The target is a proteinase inhibitor I42 chagasin domain-containing protein from the SAR202 cluster, possibly a single domain of it.

Target sequence: MRYVLFLILLMAGCSFSQGERVIFNVTCDRFLEDKHLNWSVYLQPEDSLLITLCSNSTTGFQWSEFARINDERVLTQVEHTYTPPQMEIPGAPGKESWVLTPLKKGKSVVSWEYSRPWVGGEKSEWTLTATVVVE

Starting minibinder: SKEEIIKKLDDLIEEVKKDGVSKESRAFLAKLLVEAPGIDDEKYLRQIRRVKGNGIIDLIEEIKEDIRELIAQ

The predicted pose of the binder on its target:
Amino acid sequence: MRYVLFLILLMAGCSFSQGERVIFNVTCDRFLEDKHLNWSVYLQPEDSLLITLCSNSTTGFQWSEFARINDERVLTQVEHTYTPPQMEIPGAPGKESWVLTPLKKGKSVVSWEYSRPWVGGEKSEWTLTATVVVE
Amino acid sequence: SKEEIIKKLDDLIEEVKKDGVSKESRAFLAKLLVEAPGIDDEKYLRQIRRVKGNGIIDLIEEIKEDIRELIAQ
């Protein structure tokens, strides 16, 4: 790694050791109870947001790779991963995760949709909508 | 300054060439864009989220060219 870029990253992230990773995990049982979740989430500019949602690809359902973000100048998505189930049980669910990074103070709505993605597939079986406030 | 932003983008390209793109790389680039007045940051922010692997280098070069055009005005 070049020393100048390392210094720039440290200066741009000079508060990343001061920022917190805000973590939410939503189980399959939670979505079976309430298919459509609505949250308020509060972040400081130096925080990051990790959302992990139940995802069972054996059902043909999946979350969109990209969260829908109403104001991309306030908040952006920087990562999406799928974690398969660790148990070798047929039909076991995995997880999908997103990392979101504040860019400036403000408010943005972020939404996730769990759907069968083909034409005619069932849409919005589960949703998560978060009103994210960066202050 | 716009010149300082170009330098940071050059350094980011070298970092990506050496170590590949990371979530820290994307976050850094997105933060630079919101600082860059006169750039269509909304367009580029959408692209940063979606571009895979070293394709981000081509995107950074495009951003640099837009900034250079603004400096030339």

All structures and outcomes here are predictions from a model, and none has been checked by experiment.

## Round 1: Helix 1

Q: What do the binder substitutions p.Lys8Ala and p.Glu15Tyr, both in helix 1, do?

A: Computed binding goes down. Lys8 lay against target Ile8 and Glu15 against target Leu5, but the variant cannot be placed reliably, so neither substitution can be singled out. The starting design remains the parent, the best design so far.

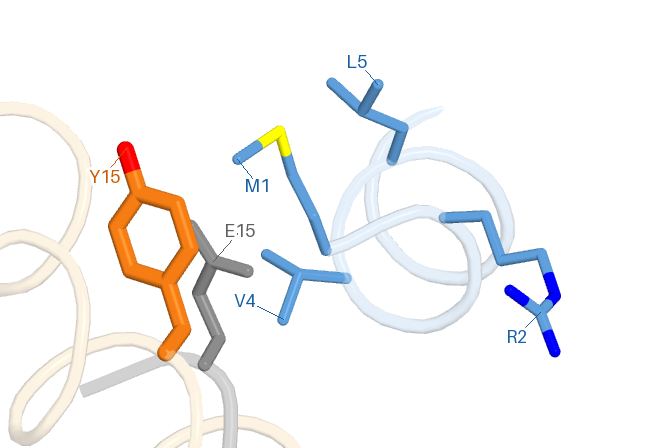
p.Glu15Tyr near target Val4 and Leu5, with the old side chain gray, the new one orange and target residues blue. Only one of the repeated predictions is pictured each time, with dashes for its possible hydrogen bonds; the discussion ignores those that don't recur across predictions.

## Round 2: Positions 26 and 54

Q: How does the binder fare with p.Arg26Lys in helix 2 and p.Asn54Glu in helix 4?

A: It is predicted to bind more tightly and becomes the parent. Lys26 rests on target Val78 as arginine did, while position 54 has no lasting contact either way. Binder Arg49 loses its hydrogen bond to target Gln77, so the contacts do not explain the gain.

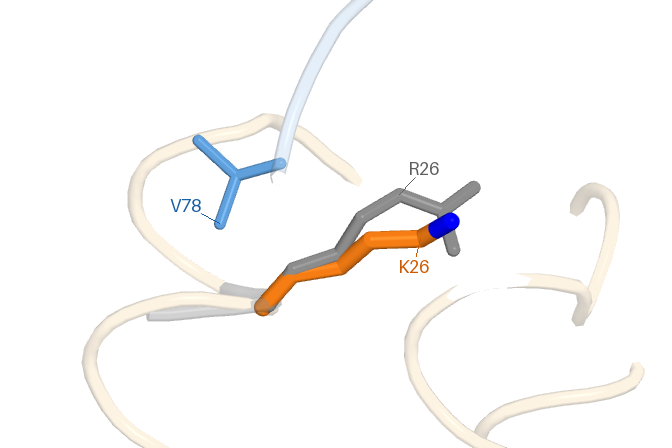
p.Arg26Lys beside target Val78.

## Round 3: Positions 23, 35 and 46

Q: What follows from p.Lys23Ala and p.Glu35Ala in helix 2, with p.Arg46Lys in helix 3?

A: Computed binding goes up, and all three are carried forward. Ala23 still touches target Val78 and Glu79. It gives up lysine's contact with target Val99 and salt bridge to Glu79, but removes a positive charge near target Arg21. Lys46 forms a salt bridge with target Glu72, which arginine only grazed, and binder Arg49 regains its bond to target Gln77. Position 35 stays out of contact. Less repulsion and better charge pairing may both contribute.

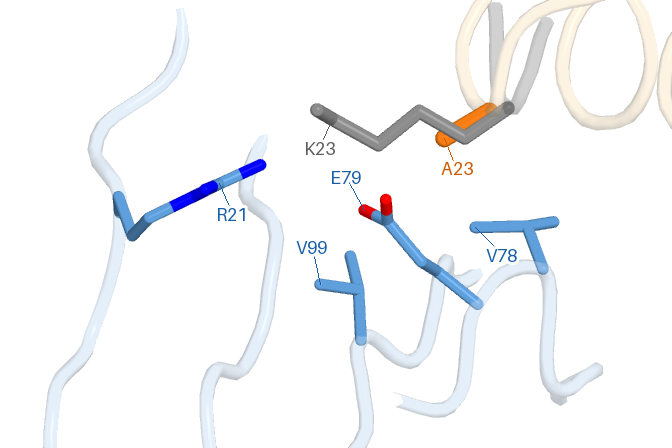
p.Lys23Ala among target Arg21, Val78, Glu79 and Val99.

## Round 4: Positions 26, 34 and 52

Q: What happens with p.Lys26Tyr and p.Val34Gln in helix 2, plus p.Lys52Thr in a loop?

A: The variant is predicted to bind much more weakly and is dropped. In the parent, Lys26 meets target Val78, Val34 meets target Leu103 and Lys104, and Lys52 pairs with target Glu65. No dependable pose emerges, though threonine could not keep that salt bridge.

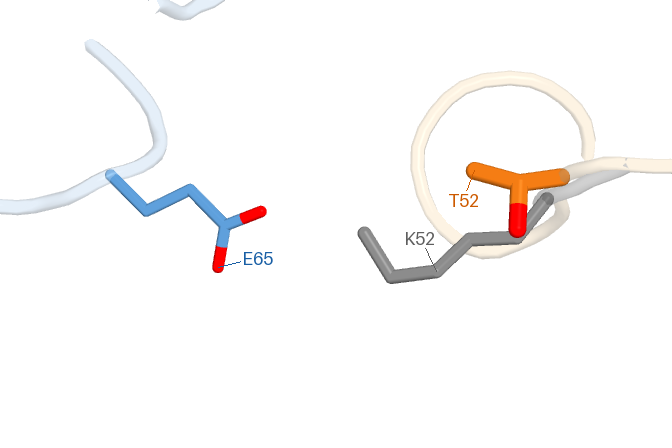
p.Lys52Thr near target Glu65, with the variant laid onto the parent's pose.

## Round 5: Positions 23 and 49

Q: What is the effect of p.Ala23Val in helix 2 with p.Arg49Met in helix 3?

A: The pair is predicted to be strongly deleterious, so the parent stays. Arg49 hydrogen-bonds to the target's Ala67 backbone and Gln77, lies against Ile69 and forms a salt bridge with Glu72. Methionine merely touches target Phe66 and Gln77, while Val23 trades target Val78 for Val99. Losing arginine's polar network is a plausible cause, though not an isolated one.

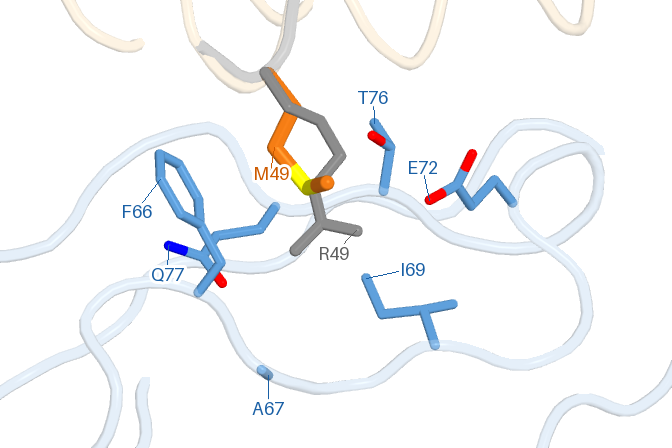
p.Arg49Met among target Phe66, Ala67, Ile69, Glu72 and Gln77.

## Round 6: Positions 23, 31 and 45

Q: Where do p.Ala23Phe and p.Lys31Val in helix 2, with p.Leu45Arg in helix 3, lead?

A: Computed binding falls steeply, and the parent is kept. Lys31 only brushed the target, but Ala23 sat against target Val78 and Glu79, and Leu45 against target Arg73 and Leu103. The new pose is uncertain; phenylalanine may crowd its site, and arginine may repel target Arg73.

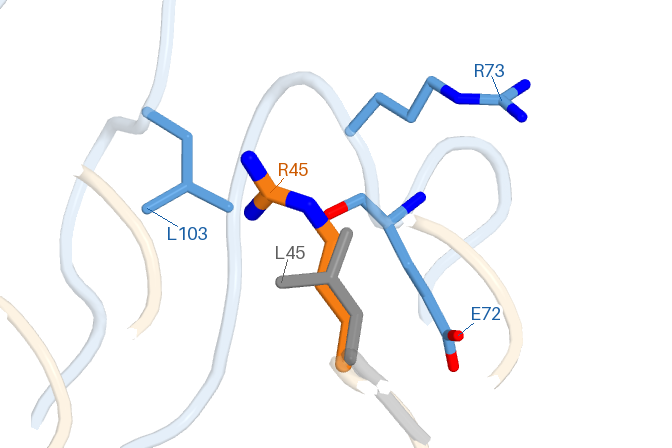
p.Leu45Arg near target Glu72, Arg73 and Leu103, with the variant laid onto the parent's pose.

## Round 7: Positions 30 and 50

Q: What about p.Ala30Lys in helix 2 and p.Arg50Lys in helix 3?

A: Much weaker binding is predicted, and neither is retained. Ala30 nestled against target Leu103, and Arg50 lay on target Phe66. The model finds no trustworthy placement, but a long, charged side chain may fit poorly where alanine met a leucine.

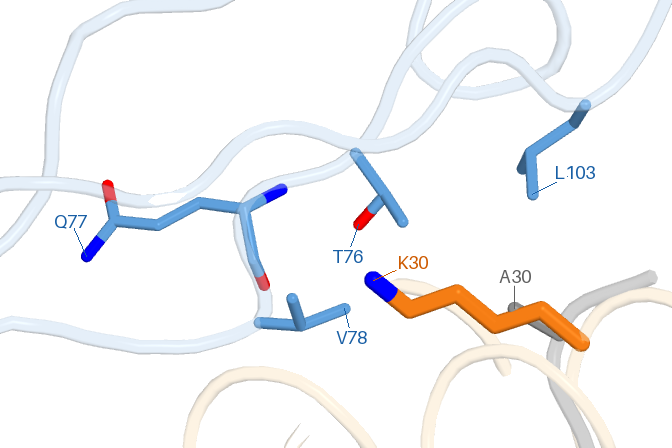
p.Ala30Lys near target Thr76, Val78 and Leu103, with the variant laid onto the parent's pose.

## Round 8: Positions 2 and 40

Q: What comes of p.Lys2Leu in helix 1 and p.Asp40Glu in a loop?

A: Together they are predicted to be beneficial, giving a new parent. Neither position holds a steady target contact before or after. Binder Glu42 even loses a salt bridge to target Arg73, and binder Leu45 leaves target Leu103, so the contacts offer no explanation.

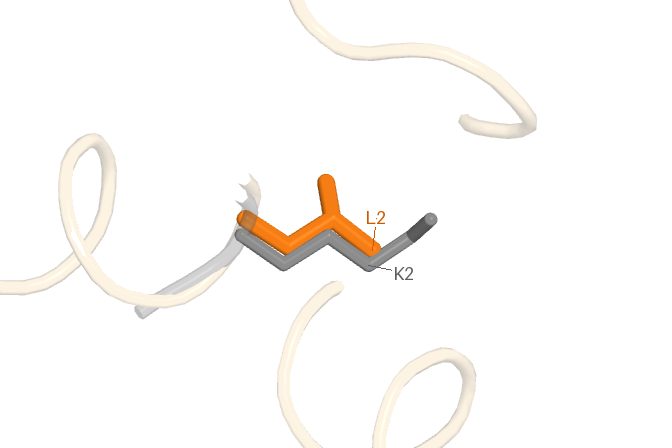
p.Lys2Leu, with the old binder laid onto the new pose and no target residue close enough to draw.

## Round 9: Positions 2, 23 and 34

Q: How does p.Leu2Lys in helix 1 combine with p.Ala23Pro and p.Val34Ala in helix 2?

A: Computed binding drops sharply; the parent stands. Position 2 was out of contact, and the variant has no reliable pose. Proline could disturb the helix facing target Val78 and Glu79, while alanine offers target Leu103 less nonpolar surface than valine did.

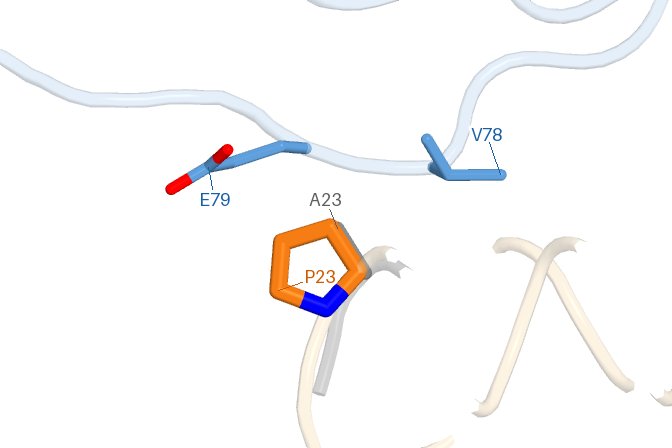
p.Ala23Pro beside target Val78 and Glu79.

## Round 10: Positions 24, 31 and 45

Q: What do p.Glu24Gln and p.Lys31Arg in helix 2 do alongside p.Leu45Phe in helix 3?

A: They are predicted to be highly deleterious and are discarded. Position 24 remains out of contact. Arg31 hydrogen-bonds to the backbone of target Pro102, which lysine only skimmed, and Phe45 reaches beyond target Arg73 to Glu72 and Leu103. Binder Lys26, however, leaves target Val78, suggesting that added contacts can cost fit elsewhere.

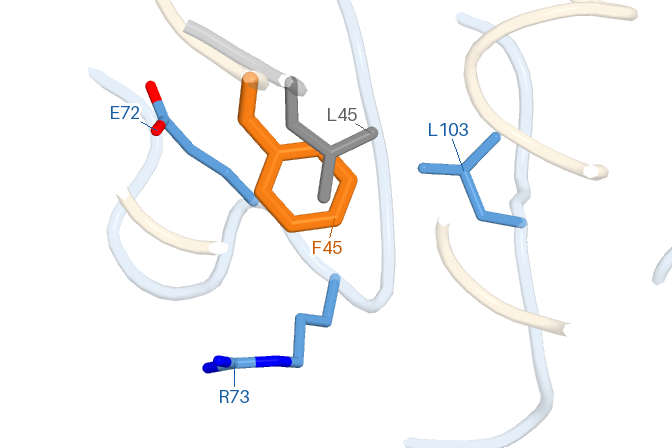
p.Leu45Phe among target Glu72, Arg73 and Leu103.

## Round 11: Positions 23 and 34

Q: How does helix 2 respond to p.Ala23Val and p.Val34Pro?

A: The binder is predicted to bind far more weakly, leaving the parent in place. The original residues touched target Val78, Glu79 and Leu103; the variant's position is unresolved. Proline lacks the backbone hydrogen that a helix relies on, and branched valine suits helices less than alanine, so either may contribute.

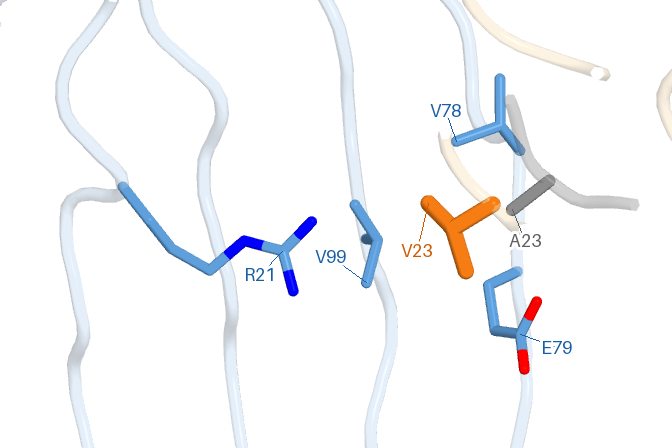
p.Ala23Val among target Arg21, Val78, Glu79 and Val99.

## Round 12: Positions 26 and 49

Q: What results from p.Lys26Leu in helix 2 and p.Arg49His in helix 3?

A: Computed binding goes down markedly, and both are rejected. No convincing pose is found. Leucine might seem a suitable replacement for lysine against target Val78, but histidine is short and mostly uncharged, and probably cannot reproduce arginine's links to target Ala67, Glu72 and Gln77.

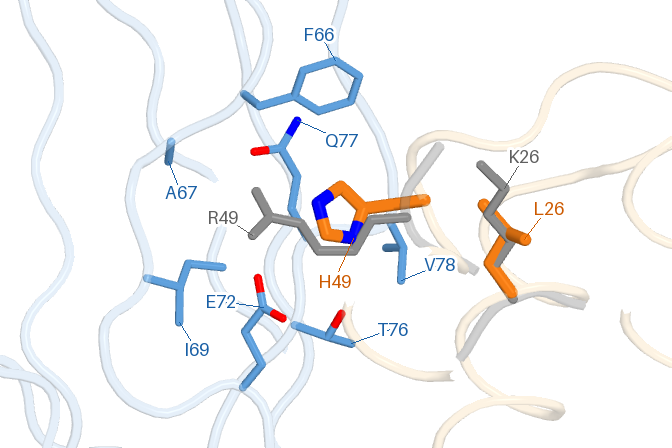
p.Arg49His and p.Lys26Leu near target Ala67, Glu72, Gln77 and Val78.

## Round 13: Positions 30 and 42

Q: What changes with p.Ala30Asn in helix 2 and p.Glu42Tyr in helix 3?

A: A large loss of binding is predicted, so the parent continues. Asn30 keeps contact with target Leu103 and adds Thr76, but brings a polar amide beside a nonpolar side chain. Tyr42 loses glutamate's contact with target Arg73 and removes a complementary charge. Either could be costly.

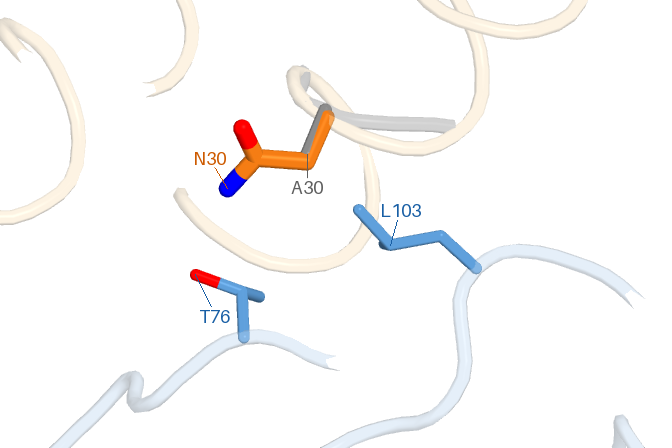
p.Ala30Asn beside target Thr76 and Leu103, with the old binder laid onto the new pose.

## Round 14: Positions 49 and 50

Q: What happens when helix 3 takes p.Arg49Tyr and p.Arg50Phe?

A: The result is predicted to be strongly deleterious and is set aside. Phe50 keeps arginine's contact with target Phe66. Tyr49 hydrogen-bonds to target Glu65 and Gln77 and touches Phe66, Val78 and Glu79, but abandons Ala67, Ile69 and Glu72. The binder shifts, its Ala23, Ala30 and Leu45 losing target Val78, Leu103 and Arg73, respectively. New contacts, including a salt bridge from binder Glu24 to target Arg21, apparently do not compensate.

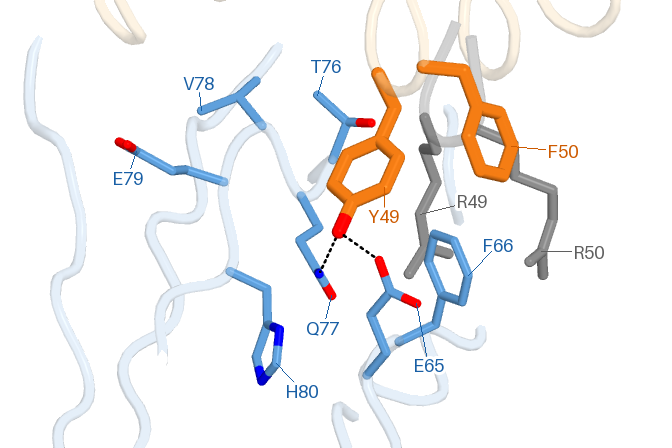
p.Arg49Tyr and p.Arg50Phe near target Glu65, Phe66, Gln77, Val78 and Glu79.

## Round 15: Positions 27 and 45

Q: How do p.Ala27Leu in helix 2 and p.Leu45Trp in helix 3 perform?

A: Computed binding decreases greatly, and the parent is unchanged. Leu27 adds target Val78 to its Thr101 contact, and Trp45 spreads from target Arg73 onto Glu72 and Leu103. Meanwhile binder Ala23, Lys26 and Lys46 lose target Glu79, Val78 and Glu72, respectively. The extra bulk may push neighboring residues off their partners.

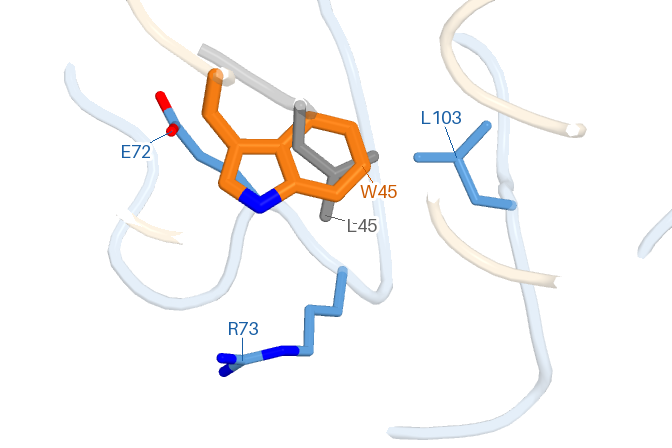
p.Leu45Trp among target Glu72, Arg73 and Leu103.

## Round 16: Positions 34 and 58

Q: What about p.Val34Leu in helix 2 with p.Asp58Pro in helix 4?

A: This variant is predicted to bind much more weakly and goes no further. Leu34 touches target Arg73 as well as Leu103, the pose moves, and binder Lys31 settles onto target Leu103. Position 58 has no steady contact before or after, but proline there could distort the binder's fold.

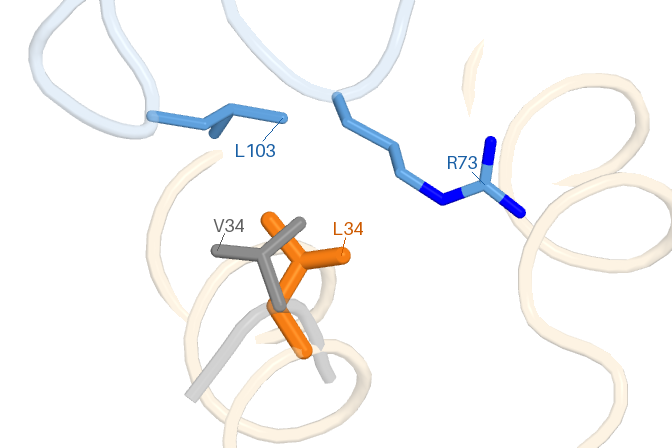
p.Val34Leu beside target Arg73 and Leu103.

## Round 17: Positions 26 and 45

Q: Where do p.Lys26Tyr in helix 2 and p.Leu45Gly in helix 3 leave the binder?

A: Computed binding is far lower, so the parent remains. The variant cannot be positioned with confidence. Glycine removes the side chain that lay on target Arg73 and tends to loosen helices, while tyrosine may fit target Val78 less well than flexible lysine.

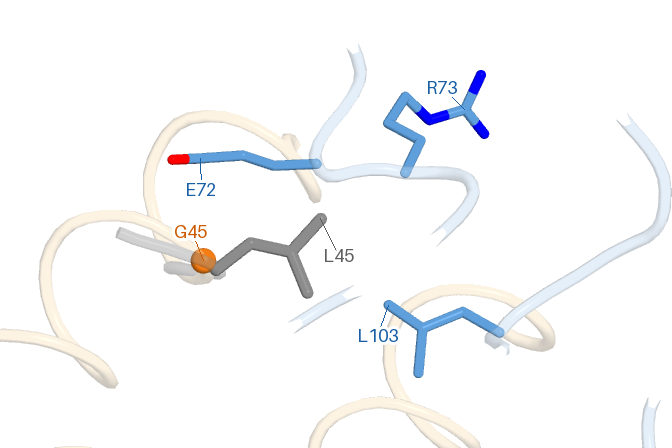
p.Leu45Gly near target Glu72, Arg73 and Leu103, with the variant laid onto the parent's pose.

## Round 18: Positions 24, 27 and 49

Q: What follows p.Glu24Trp and p.Ala27Asn in helix 2, with p.Arg49Lys in helix 3?

A: The set is predicted to be severely deleterious and is not kept. Its pose is uncertain. Glu24 had no lasting partner, whereas Ala27 sat against target Thr101. Lysine preserves the charge at 49 but lacks arginine's branched tip, which may be needed to engage target Ala67, Glu72 and Gln77 together.

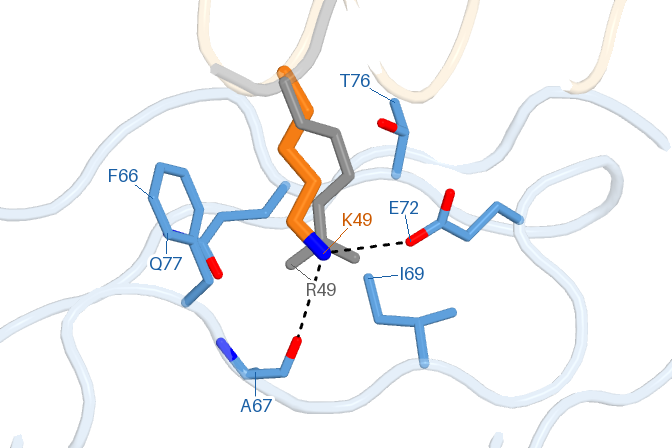
p.Arg49Lys among target Ala67, Ile69, Glu72 and Gln77.

## Round 19: Positions 15, 28 and 42

Q: What is the effect of p.Glu15Ile in helix 1, p.Phe28Glu in helix 2 and p.Glu42Asp in helix 3?

A: Computed binding goes down substantially, and the parent is retained. Asp42 loses glutamate's contact with target Arg73, perhaps through shorter reach. Positions 15 and 28 have no steady target contact before or after, though replacing phenylalanine with a charge could unsettle the binder's own packing.

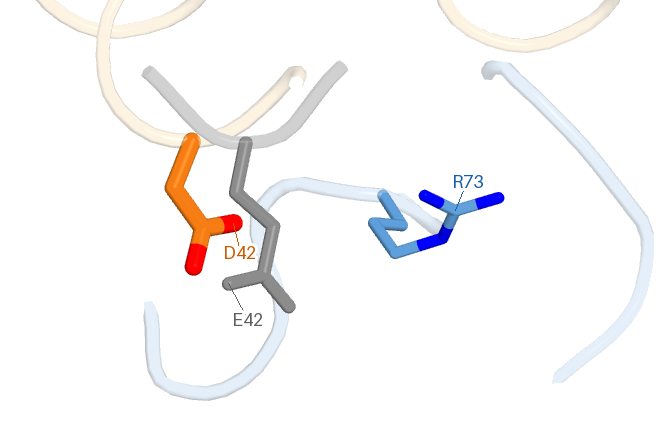
p.Glu42Asp near target Arg73.

## The resulting design

The best design is the parent from round 8, carrying p.Lys2Leu, p.Lys23Ala, p.Arg26Lys, p.Glu35Ala, p.Asp40Glu, p.Arg46Lys and p.Asn54Glu. It is predicted to bind far more tightly than the starting design, through a confidently modelled interface.

Final sequence: SLEEIIKKLDDLIEEVKKDGVSAESKAFLAKLLVAAPGIEDEKYLKQIRRVKGEGIIDLIEEIKEDIRELIAQ

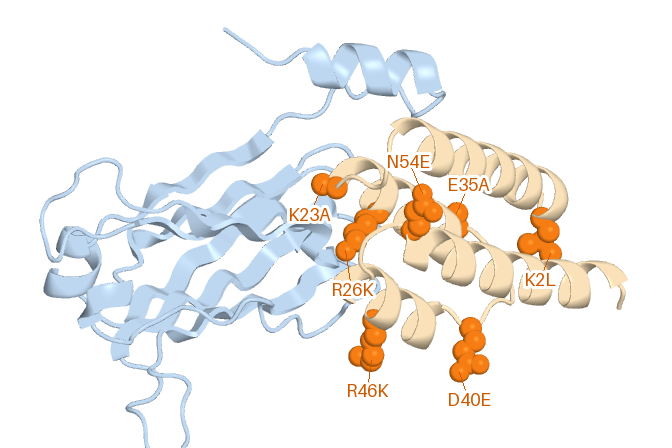
The whole final complex, with the target pale blue, the binder pale orange and side chains that differ from the start as orange spheres.

## What this target wants

Because substitutions always came in groups, preferences at single positions are inferences. On binder helix 2, the predictions favor compact nonpolar residues: Ala23 against target Val78 and Glu79, Ala27 against target Thr101, and Ala30 and Val34 against target Leu103. Flexible Lys26 completes this face on target Val78.

On binder helix 3, they favor complementary charges and moderate bulk: Asp41, Glu42 and Leu45 around target Arg73, Lys46 paired with target Glu72, and Arg50 on target Phe66. Arg49 appears central, linking target Ala67, Ile69, Glu72 and Gln77; every variant replacing it is predicted to bind far more weakly.

The predictions argue against enlarging the binder's interface alanines, replacing its Val34, putting aromatics, arginine or glycine at 45, and introducing proline into helices. They favor a close fit that preserves the polar network over larger side chains that simply touch more of the target.